Interviewer: What is the target here?

Designer: A DUF1805 domain-containing protein, possibly just one domain of it. DUF stands for "domain of unknown function". The binder is a minibinder, a small protein of 71 residues.

Interviewer: These are the two sequences at the outset.
Target: MVVYVSLSIIVVKLIKQEGKKFFGIKVDLGNAPLLIIKGESGYVMCGYLNINVAEKLGDIAAMVRGVKTIDEILDKEIYAVTSKAKELGIREGMKVHEILKLL
Starting binder: MEKLDKEEIEEFFEFMIPTIKLVFKLAKANGKDTEKLKSKFKEFFKSVRKNFSNKEALKEFLEALEEILKS

Folding the sequences together gives this model.
Amino acid sequence: MVVYVSLSIIVVKLIKQEGKKFFGIKVDLGNAPLLIIKGESGYVMCGYLNINVAEKLGDIAAMVRGVKTIDEILDKEIYAVTSKAKELGIREGMKVHEILKLL
Amino acid sequence: MEKLDKEEIEEFFEFMIPTIKLVFKLAKANGKDTEKLKSKFKEFFKSVRKNFSNKEALKEFLEALEEILKS
Repeated sequence: MVVYVSLSIIVVKLIKQEGKKFFGIKVDLGNAPLLIIKGESGYVMCGYLNINVAEKLGDIAAMVRGVKTIDEILDKEIYAVTSKAKELGIREGMKVHEILKLL
Repeated sequence: MEKLDKEEIEEFFEFMIPTIKLVFKLAKANGKDTEKLKSKFKEFFKSVRKNFSNKEALKEFLEALEEILKS
């Protein structure tokens, strides 16, 4: 894992779990951070972004809230999902670490 | 500050590029200020360059990252 914090407000992290790899990114935009963990097929994002946009794009996506760091995402409950994510068995109330392998 | 070997650096950037592309795709689709994002990523890439000694491997990935900023 490599974390670079300079004059930049961007933090990145390569996550390895169960033989799969995921990439977390945090961008501090002043008000609320943009936070995403991306897998091969889908991603988890914070409330800065709109789940309805991800739905229109046809993405496998799930949302969490109340997070400030990439690592906090892993233990948060999913509160919204796209229809494509539902097809994979991703549901509201599940914790992110339980469904990472499906992304 | 953590140091990565050549293989770890290549792996890191291989996954970083599609993730940054996703960030810009979602920011644009959500009507967010992509110019502010570009500015912050330019600063971030300068920081990455400082912490990375293998210029050959870094050059290729930095070119790919700069192409993302042209969108």

Interviewer: Where on the target does the binder sit?

Designer: Mostly on β-strands rich in greasy side chains, among them the target's V5, L7, I10, V12, F23, I25 and V27. Lysines K16, K21 and K38 add positive charge. Beside the strands are a loop, Y48 to N50, and a helix carrying V53, A54 and L57. The binder lays two helices across this. Helix 1 uses E11, F12, F15, M16, T19, L22, V23, L26 and N30; helix 2 uses K36, L37, K40, F41 and F44.

Interviewer: How far can we trust what follows?

Designer: Structures and binding effects alike are computed, not measured, and any of them may be mistaken.

Interviewer: Start with L4, in the loop before helix 1. For binding to the target, is the L4F variant an upgrade or a downgrade?

Designer: Neither; it's a predicted sideways move, so the working design keeps L4. The leucine only grazes the target's M1, and the phenylalanine finds no lasting contact at all. With so little contact at stake, a bigger side chain probably has nothing to gain.

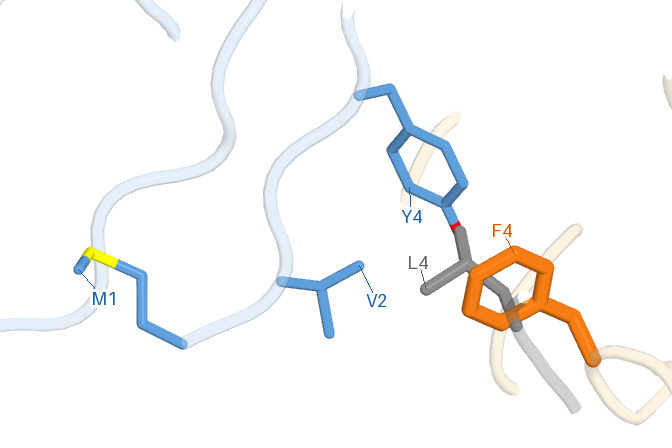
The L4F edit, with the old side chain in gray, the new one in orange and the target's M1, V2 and Y4 in blue. Throughout, dashed lines are the polar contacts of just the one model drawn; only those that persist from model to model count as bonds in the text.

Interviewer: Next is F41, on helix 2. Does F41V improve binding, or is it a liability?

Designer: It's a liability in the predictions, and F41 stays. The phenylalanine nestles against the target's I10, I25 and V27. Valine keeps only a light touch on I10. It is still greasy but much smaller, so it probably can't fill the same space.

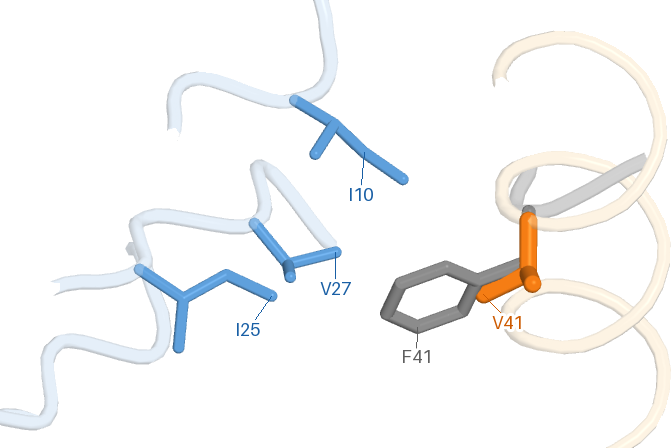
The F41V edit beside the target's I10, I25 and V27.

Interviewer: Now three edits together: L22A and V23R on helix 1, K40E on helix 2. Can L22A/V23R/K40E be regarded as beneficial for engagement of the target?

Designer: No, it is detrimental, and by a large predicted margin. None of the three is kept. In the working design, L22 lies against K38 and Y43 of the target, V23 against L34, and K40 against I9 and L29. The variant yields no pose reliable enough to read new contacts from. Placing charge where V23 meets a greasy leucine is a plausible problem, but this variant can't separate the three edits.

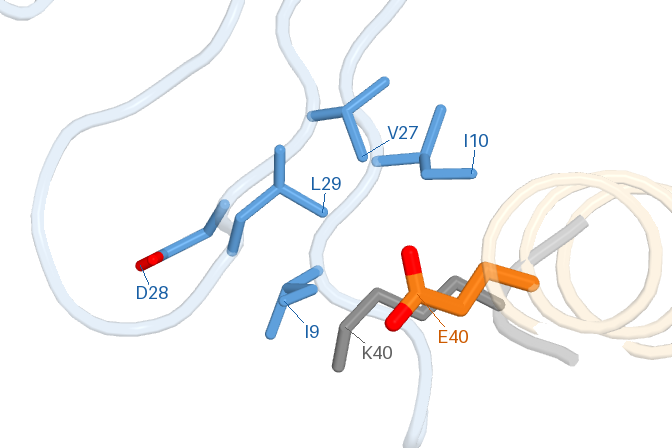
K40E laid onto the earlier design's pose, near the target's I9, I10, V27, D28 and L29.

Interviewer: Back to position 41, this time with isoleucine. Does the F41I variant retain less affinity for the target than the working design?

Designer: Yes, it is predicted to retain less, so F41 stays again. Isoleucine, like valine, merely brushes I10 and gives up I25 and V27. The binder's K40 picks up contact with V27, which evidently doesn't make up for it. Isoleucine is bulkier than valine yet still smaller than phenylalanine, and it has no aromatic ring; one or both may matter.

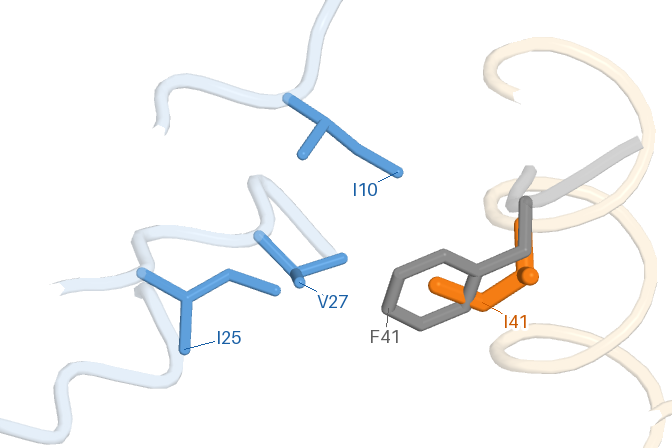
The F41I edit beside the target's I10, I25 and V27.

Interviewer: N30 sits near the end of helix 1. Briefly: N30H and binding?

Designer: No effect is predicted, and asparagine stays. N30 touches the target's L49 and V53, and its side chain hydrogen-bonds to the backbone of N50. Histidine does all of that and adds contact with N50 itself. Both side chains are polar and can hydrogen-bond, which probably explains the tie.

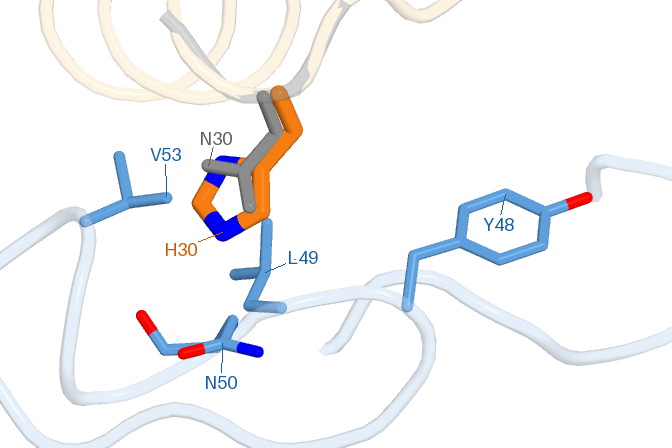
The N30H edit beside the target's Y48, L49, N50 and V53.

Interviewer: Another set of three: M1Y in the opening loop, with E11W and M16F on helix 1. For binding to the target, is the M1Y/E11W/M16F variant an upgrade or a downgrade?

Designer: A downgrade, according to the predictions, so all three edits are dropped. There are gains: Y1 reaches the target's L7, while W11 covers L14, I15, K16 and K21 and hydrogen-bonds to the backbone of F22. But E11 loses its salt bridges to K16 and K21, and F16 keeps F23 while losing V12. Swapping an acid for a neutral side chain beside two lysines may be costly, though the edits aren't tested separately.

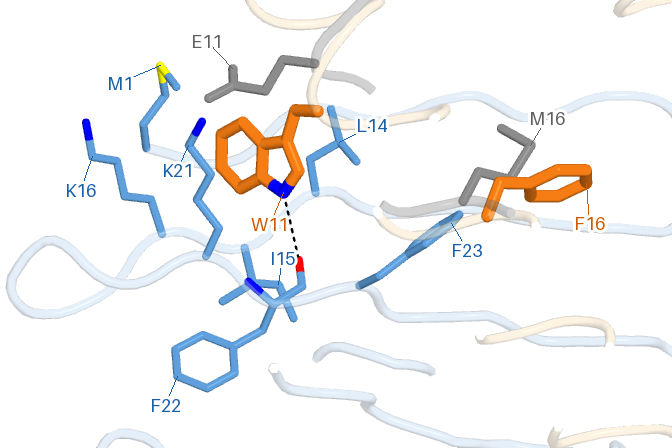
The E11W and M16F edits beside the target's M1, L14, I15, K16, K21, F22 and F23.

Interviewer: E2 is in the same opening loop. Does E2I improve binding, or is it a liability?

Designer: It improves binding, by prediction, and I2 is carried forward. The glutamate just skims the target's V2 and Y4. The isoleucine settles against V5 instead. A greasy side chain probably suits a valine neighbor better than a charged one does.

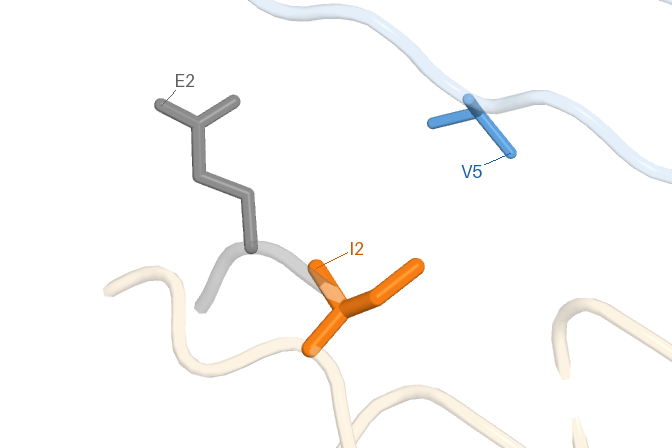
The E2I edit, with the old binder laid onto the new pose, beside the target's V5.

Interviewer: With I2 in place, turn to F15, on helix 1. Can F15S be regarded as beneficial for engagement of the target?

Designer: Yes, it is beneficial in the predictions, and S15 joins I2 in the working design. The contacts don't explain why. F15 lies against the target's L14, K21 and F23, whereas the serine keeps only F23. A small polar side chain is evidently enough here, but the contact list shows only losses.

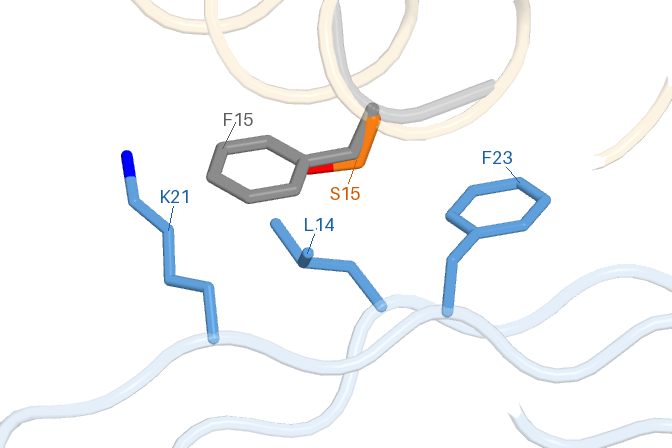
The F15S edit beside the target's L14, K21 and F23.

Interviewer: Position 30 again, now with arginine. Does the N30R variant retain less affinity for the target than the working design?

Designer: Yes, it is expected to retain less, and N30 stays. R30 hydrogen-bonds to the backbone of Y48 rather than N50. It still touches N50 and V53 but leaves L49. Elsewhere, the binder's K25 trades its salt bridge with the target's D59 for contact with L57, and F41 loses I25. Arginine is longer than asparagine and positively charged, and either could be the trouble.

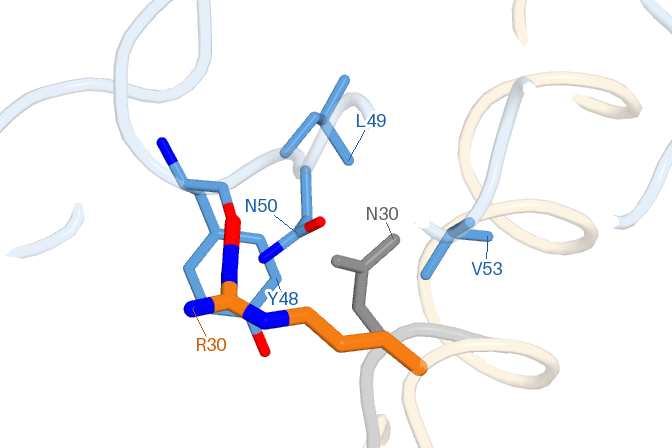
The N30R edit beside the target's Y48, L49, N50 and V53.

Interviewer: And with the opposite charge? Briefly: N30D and binding?

Designer: No effect is predicted, so the working design still has N30. D30 hydrogen-bonds to N50 and touches N50 and V53, but not L49. Here too, K25 swaps D59 for L57 and F41 loses I25, so those shifts alone can't account for arginine's poorer result. Aspartate is close to asparagine in size, which may be why it is tolerated.

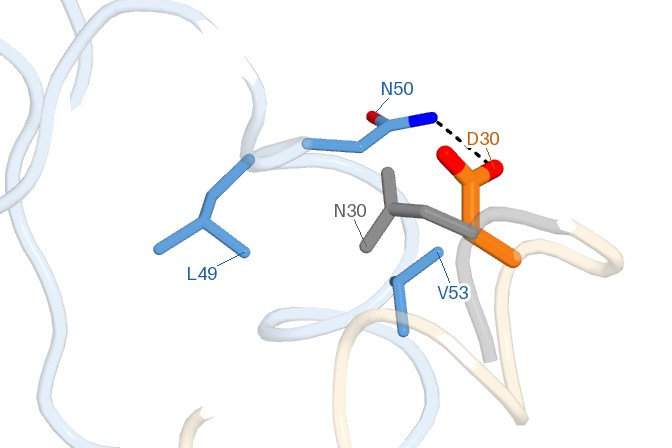
The N30D edit beside the target's L49, N50 and V53.

Interviewer: F44 lies one turn beyond F41 on helix 2. For binding to the target, is the F44I variant an upgrade or a downgrade?

Designer: A downgrade, and a large one in the predictions, so F44 stays. The phenylalanine covers the target's V5, I10 and V12. Isoleucine holds I10 and gains L7 but gives up both valines. It is just as greasy in character, so the likely shortfall is size, the aromatic ring, or both.

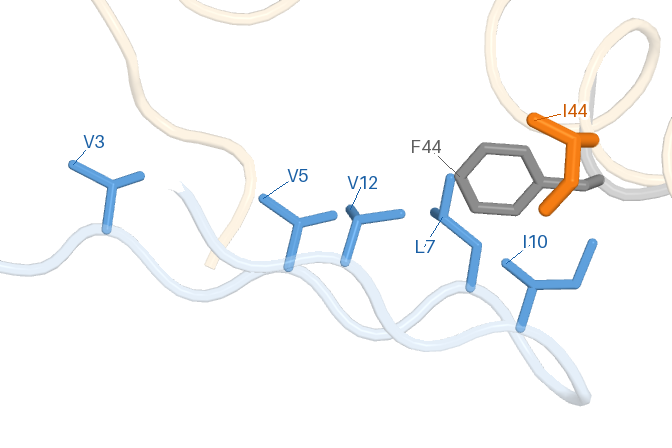
The F44I edit beside the target's V3, V5, L7, I10 and V12.

Interviewer: Now L4I in the loop, with F41L and F44V on helix 2. Does L4I/F41L/F44V improve binding, or is it a liability?

Designer: It's a liability, predicted to be far worse, and nothing is kept. Beforehand, L4 rests on the target's M1, F41 on I10, I25 and V27, and F44 on V5, I10 and V12. Afterwards, the modelled complex is too uncertain to assign contacts. Losing two large aromatic side chains at once is the likely cause, though L4I can't be ruled out as a contributor.

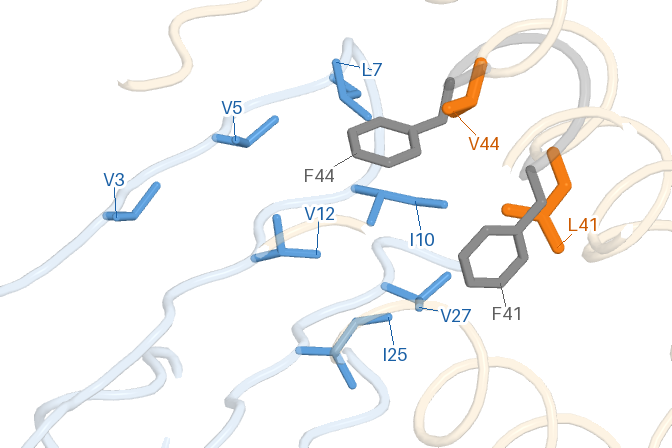
The F44V and F41L edits beside the target's V3, V5, L7, I10, V12, I25 and V27.

Interviewer: Lysine at position 41 is a different kind of change. Can F41K be regarded as beneficial for engagement of the target?

Designer: No, it is detrimental, again by a large predicted margin. F41 remains. Its neighbors are still I10, I25 and V27, all greasy, and with lysine there the model no longer settles on a dependable pose. A positive charge probably fits poorly among them.

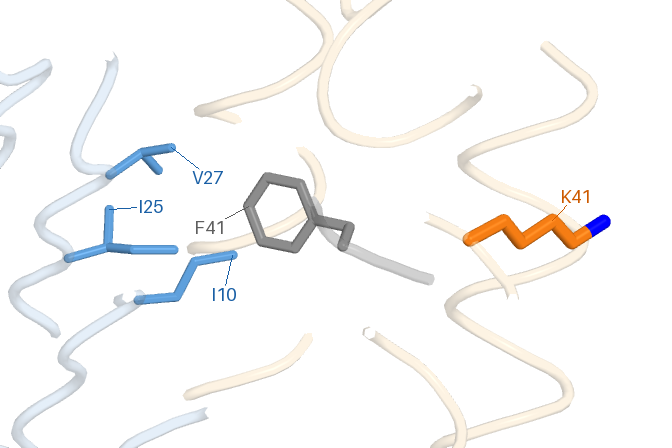
F41K laid onto the earlier design's pose, near the target's I10, I25 and V27.

Interviewer: Three more at once: N30D on helix 1, with K40L and V48L on helix 2. Does the N30D/K40L/V48L variant retain less affinity for the target than the working design?

Designer: No, it is predicted to hold more, and all three edits are carried forward. K40 hydrogen-bonds to the backbone of the target's D28 and touches L29; L40 gives up both and packs against I9. V48 has no lasting contact, and L48 barely grazes V5. D30 behaves as it does alone, and alone it is neutral. The gain therefore probably comes from K40L, V48L or the combination, perhaps because leucine suits a greasy neighbor such as I9.

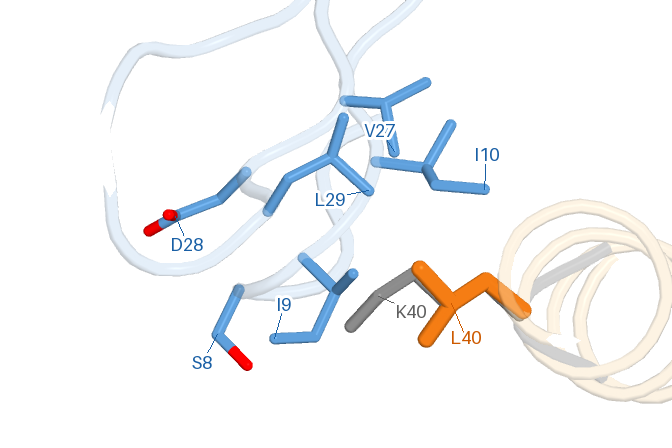
The K40L edit beside the target's S8, I9, I10, V27, D28 and L29.

Interviewer: L22A returns, this time by itself. Briefly: L22A and binding?

Designer: No effect, as far as the predictions show, and L22 stays. The leucine covers the target's I36, K38 and Y43; alanine keeps only K38. Two other binder residues gain contacts, V23 with I36 and A29 with L57, which may compensate. This also makes L22A a less likely culprit in the earlier triple, though the rest of the design has changed since.

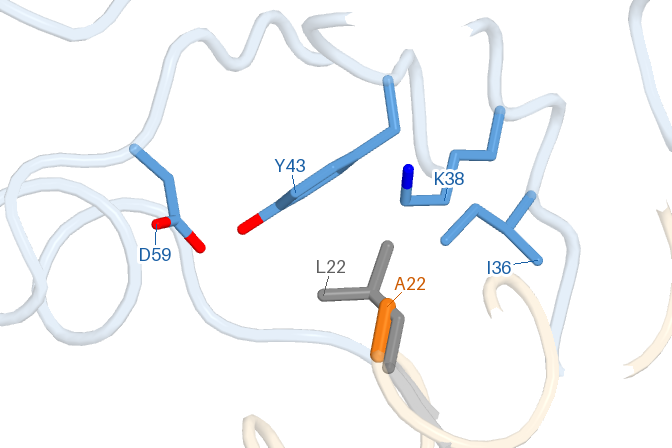
The L22A edit beside the target's I36, K38, Y43 and D59.

Interviewer: K32 is in the loop between the helices. For binding to the target, is the K32R variant an upgrade or a downgrade?

Designer: Neither; it's another sideways move by prediction, and K32 stays. Lysine rests against the target's Y48. Arginine does too, and adds a hydrogen bond to that residue's backbone. Both side chains are long and positively charged, so a similar result is unsurprising.

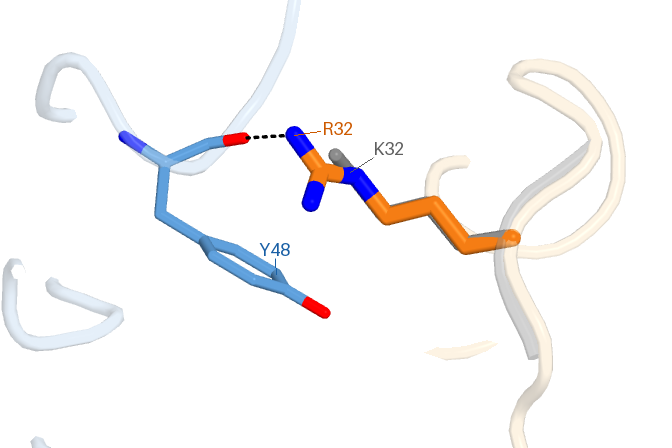
The K32R edit beside the target's Y48.

Interviewer: Then K25M and A29E on helix 1, with L37E on helix 2. Does K25M/A29E/L37E improve binding, or is it a liability?

Designer: It's a liability, with a large predicted loss, and none of the three is kept. K25 sits against the target's L57, A29 lightly touches V53, and L37 packs against L34. The variant gives no trustworthy pose to compare. Two new negative charges beside greasy residues are a reasonable suspicion, but the edits aren't separated.

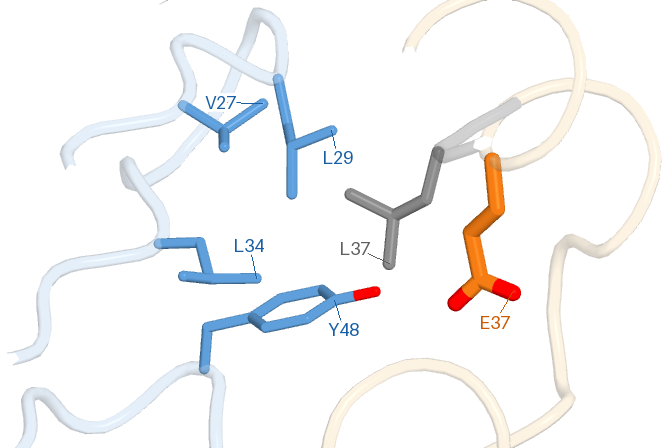
L37E laid onto the earlier design's pose, near the target's V27, L29, L34 and Y48.

Interviewer: Where does that leave the working design?

Designer: The best is the start plus E2I/F15S/N30D/K40L/V48L. It is predicted to bind far better than the start, with a confidently modelled interface.
Final binder: MIKLDKEEIEEFFESMIPTIKLVFKLAKADGKDTEKLKSLFKEFFKSLRKNFSNKEALKEFLEALEEILKS

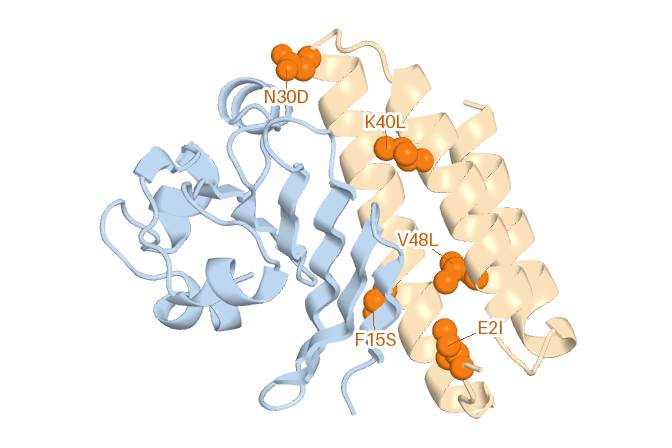
The whole final complex, with the target in pale blue, the binder in pale orange and the side chains that differ from the start as orange spheres.

Interviewer: So what does this target want from a binder?

Designer: Above all, the predictions favor large aromatic side chains at 41 and 44, against the target's greasy strands. At 41, valine and isoleucine each lose ground, and lysine loses far more. At 44, isoleucine alone is a large setback. The leucine and valine versions fail too, but only as part of one set.

Interviewer: And around those two?

Designer: Greasy side chains look favorable at 2, facing V5, and probably at 40, facing I9, though K40L is never tested alone. Not every spot needs bulk: serine beats phenylalanine at 15, and alanine matches leucine at 22.

Interviewer: What about the polar positions?

Designer: At 30, near N50, asparagine, histidine and aspartate come out level, while arginine is worse. At 32, beside Y48, lysine and arginine are equivalent. Keeping the acid at 11, near K16 and K21, seems prudent, but its replacement is tested only alongside other edits.

Interviewer: What should a designer avoid?

Designer: Trimming F41 or F44, and putting charge at 41. Be wary of charge at 23 and 37 as well, where the binder meets the target's L34; those warnings come from grouped edits, so they are weaker. And don't simply count contacts: F15S loses some and is still predicted to bind better.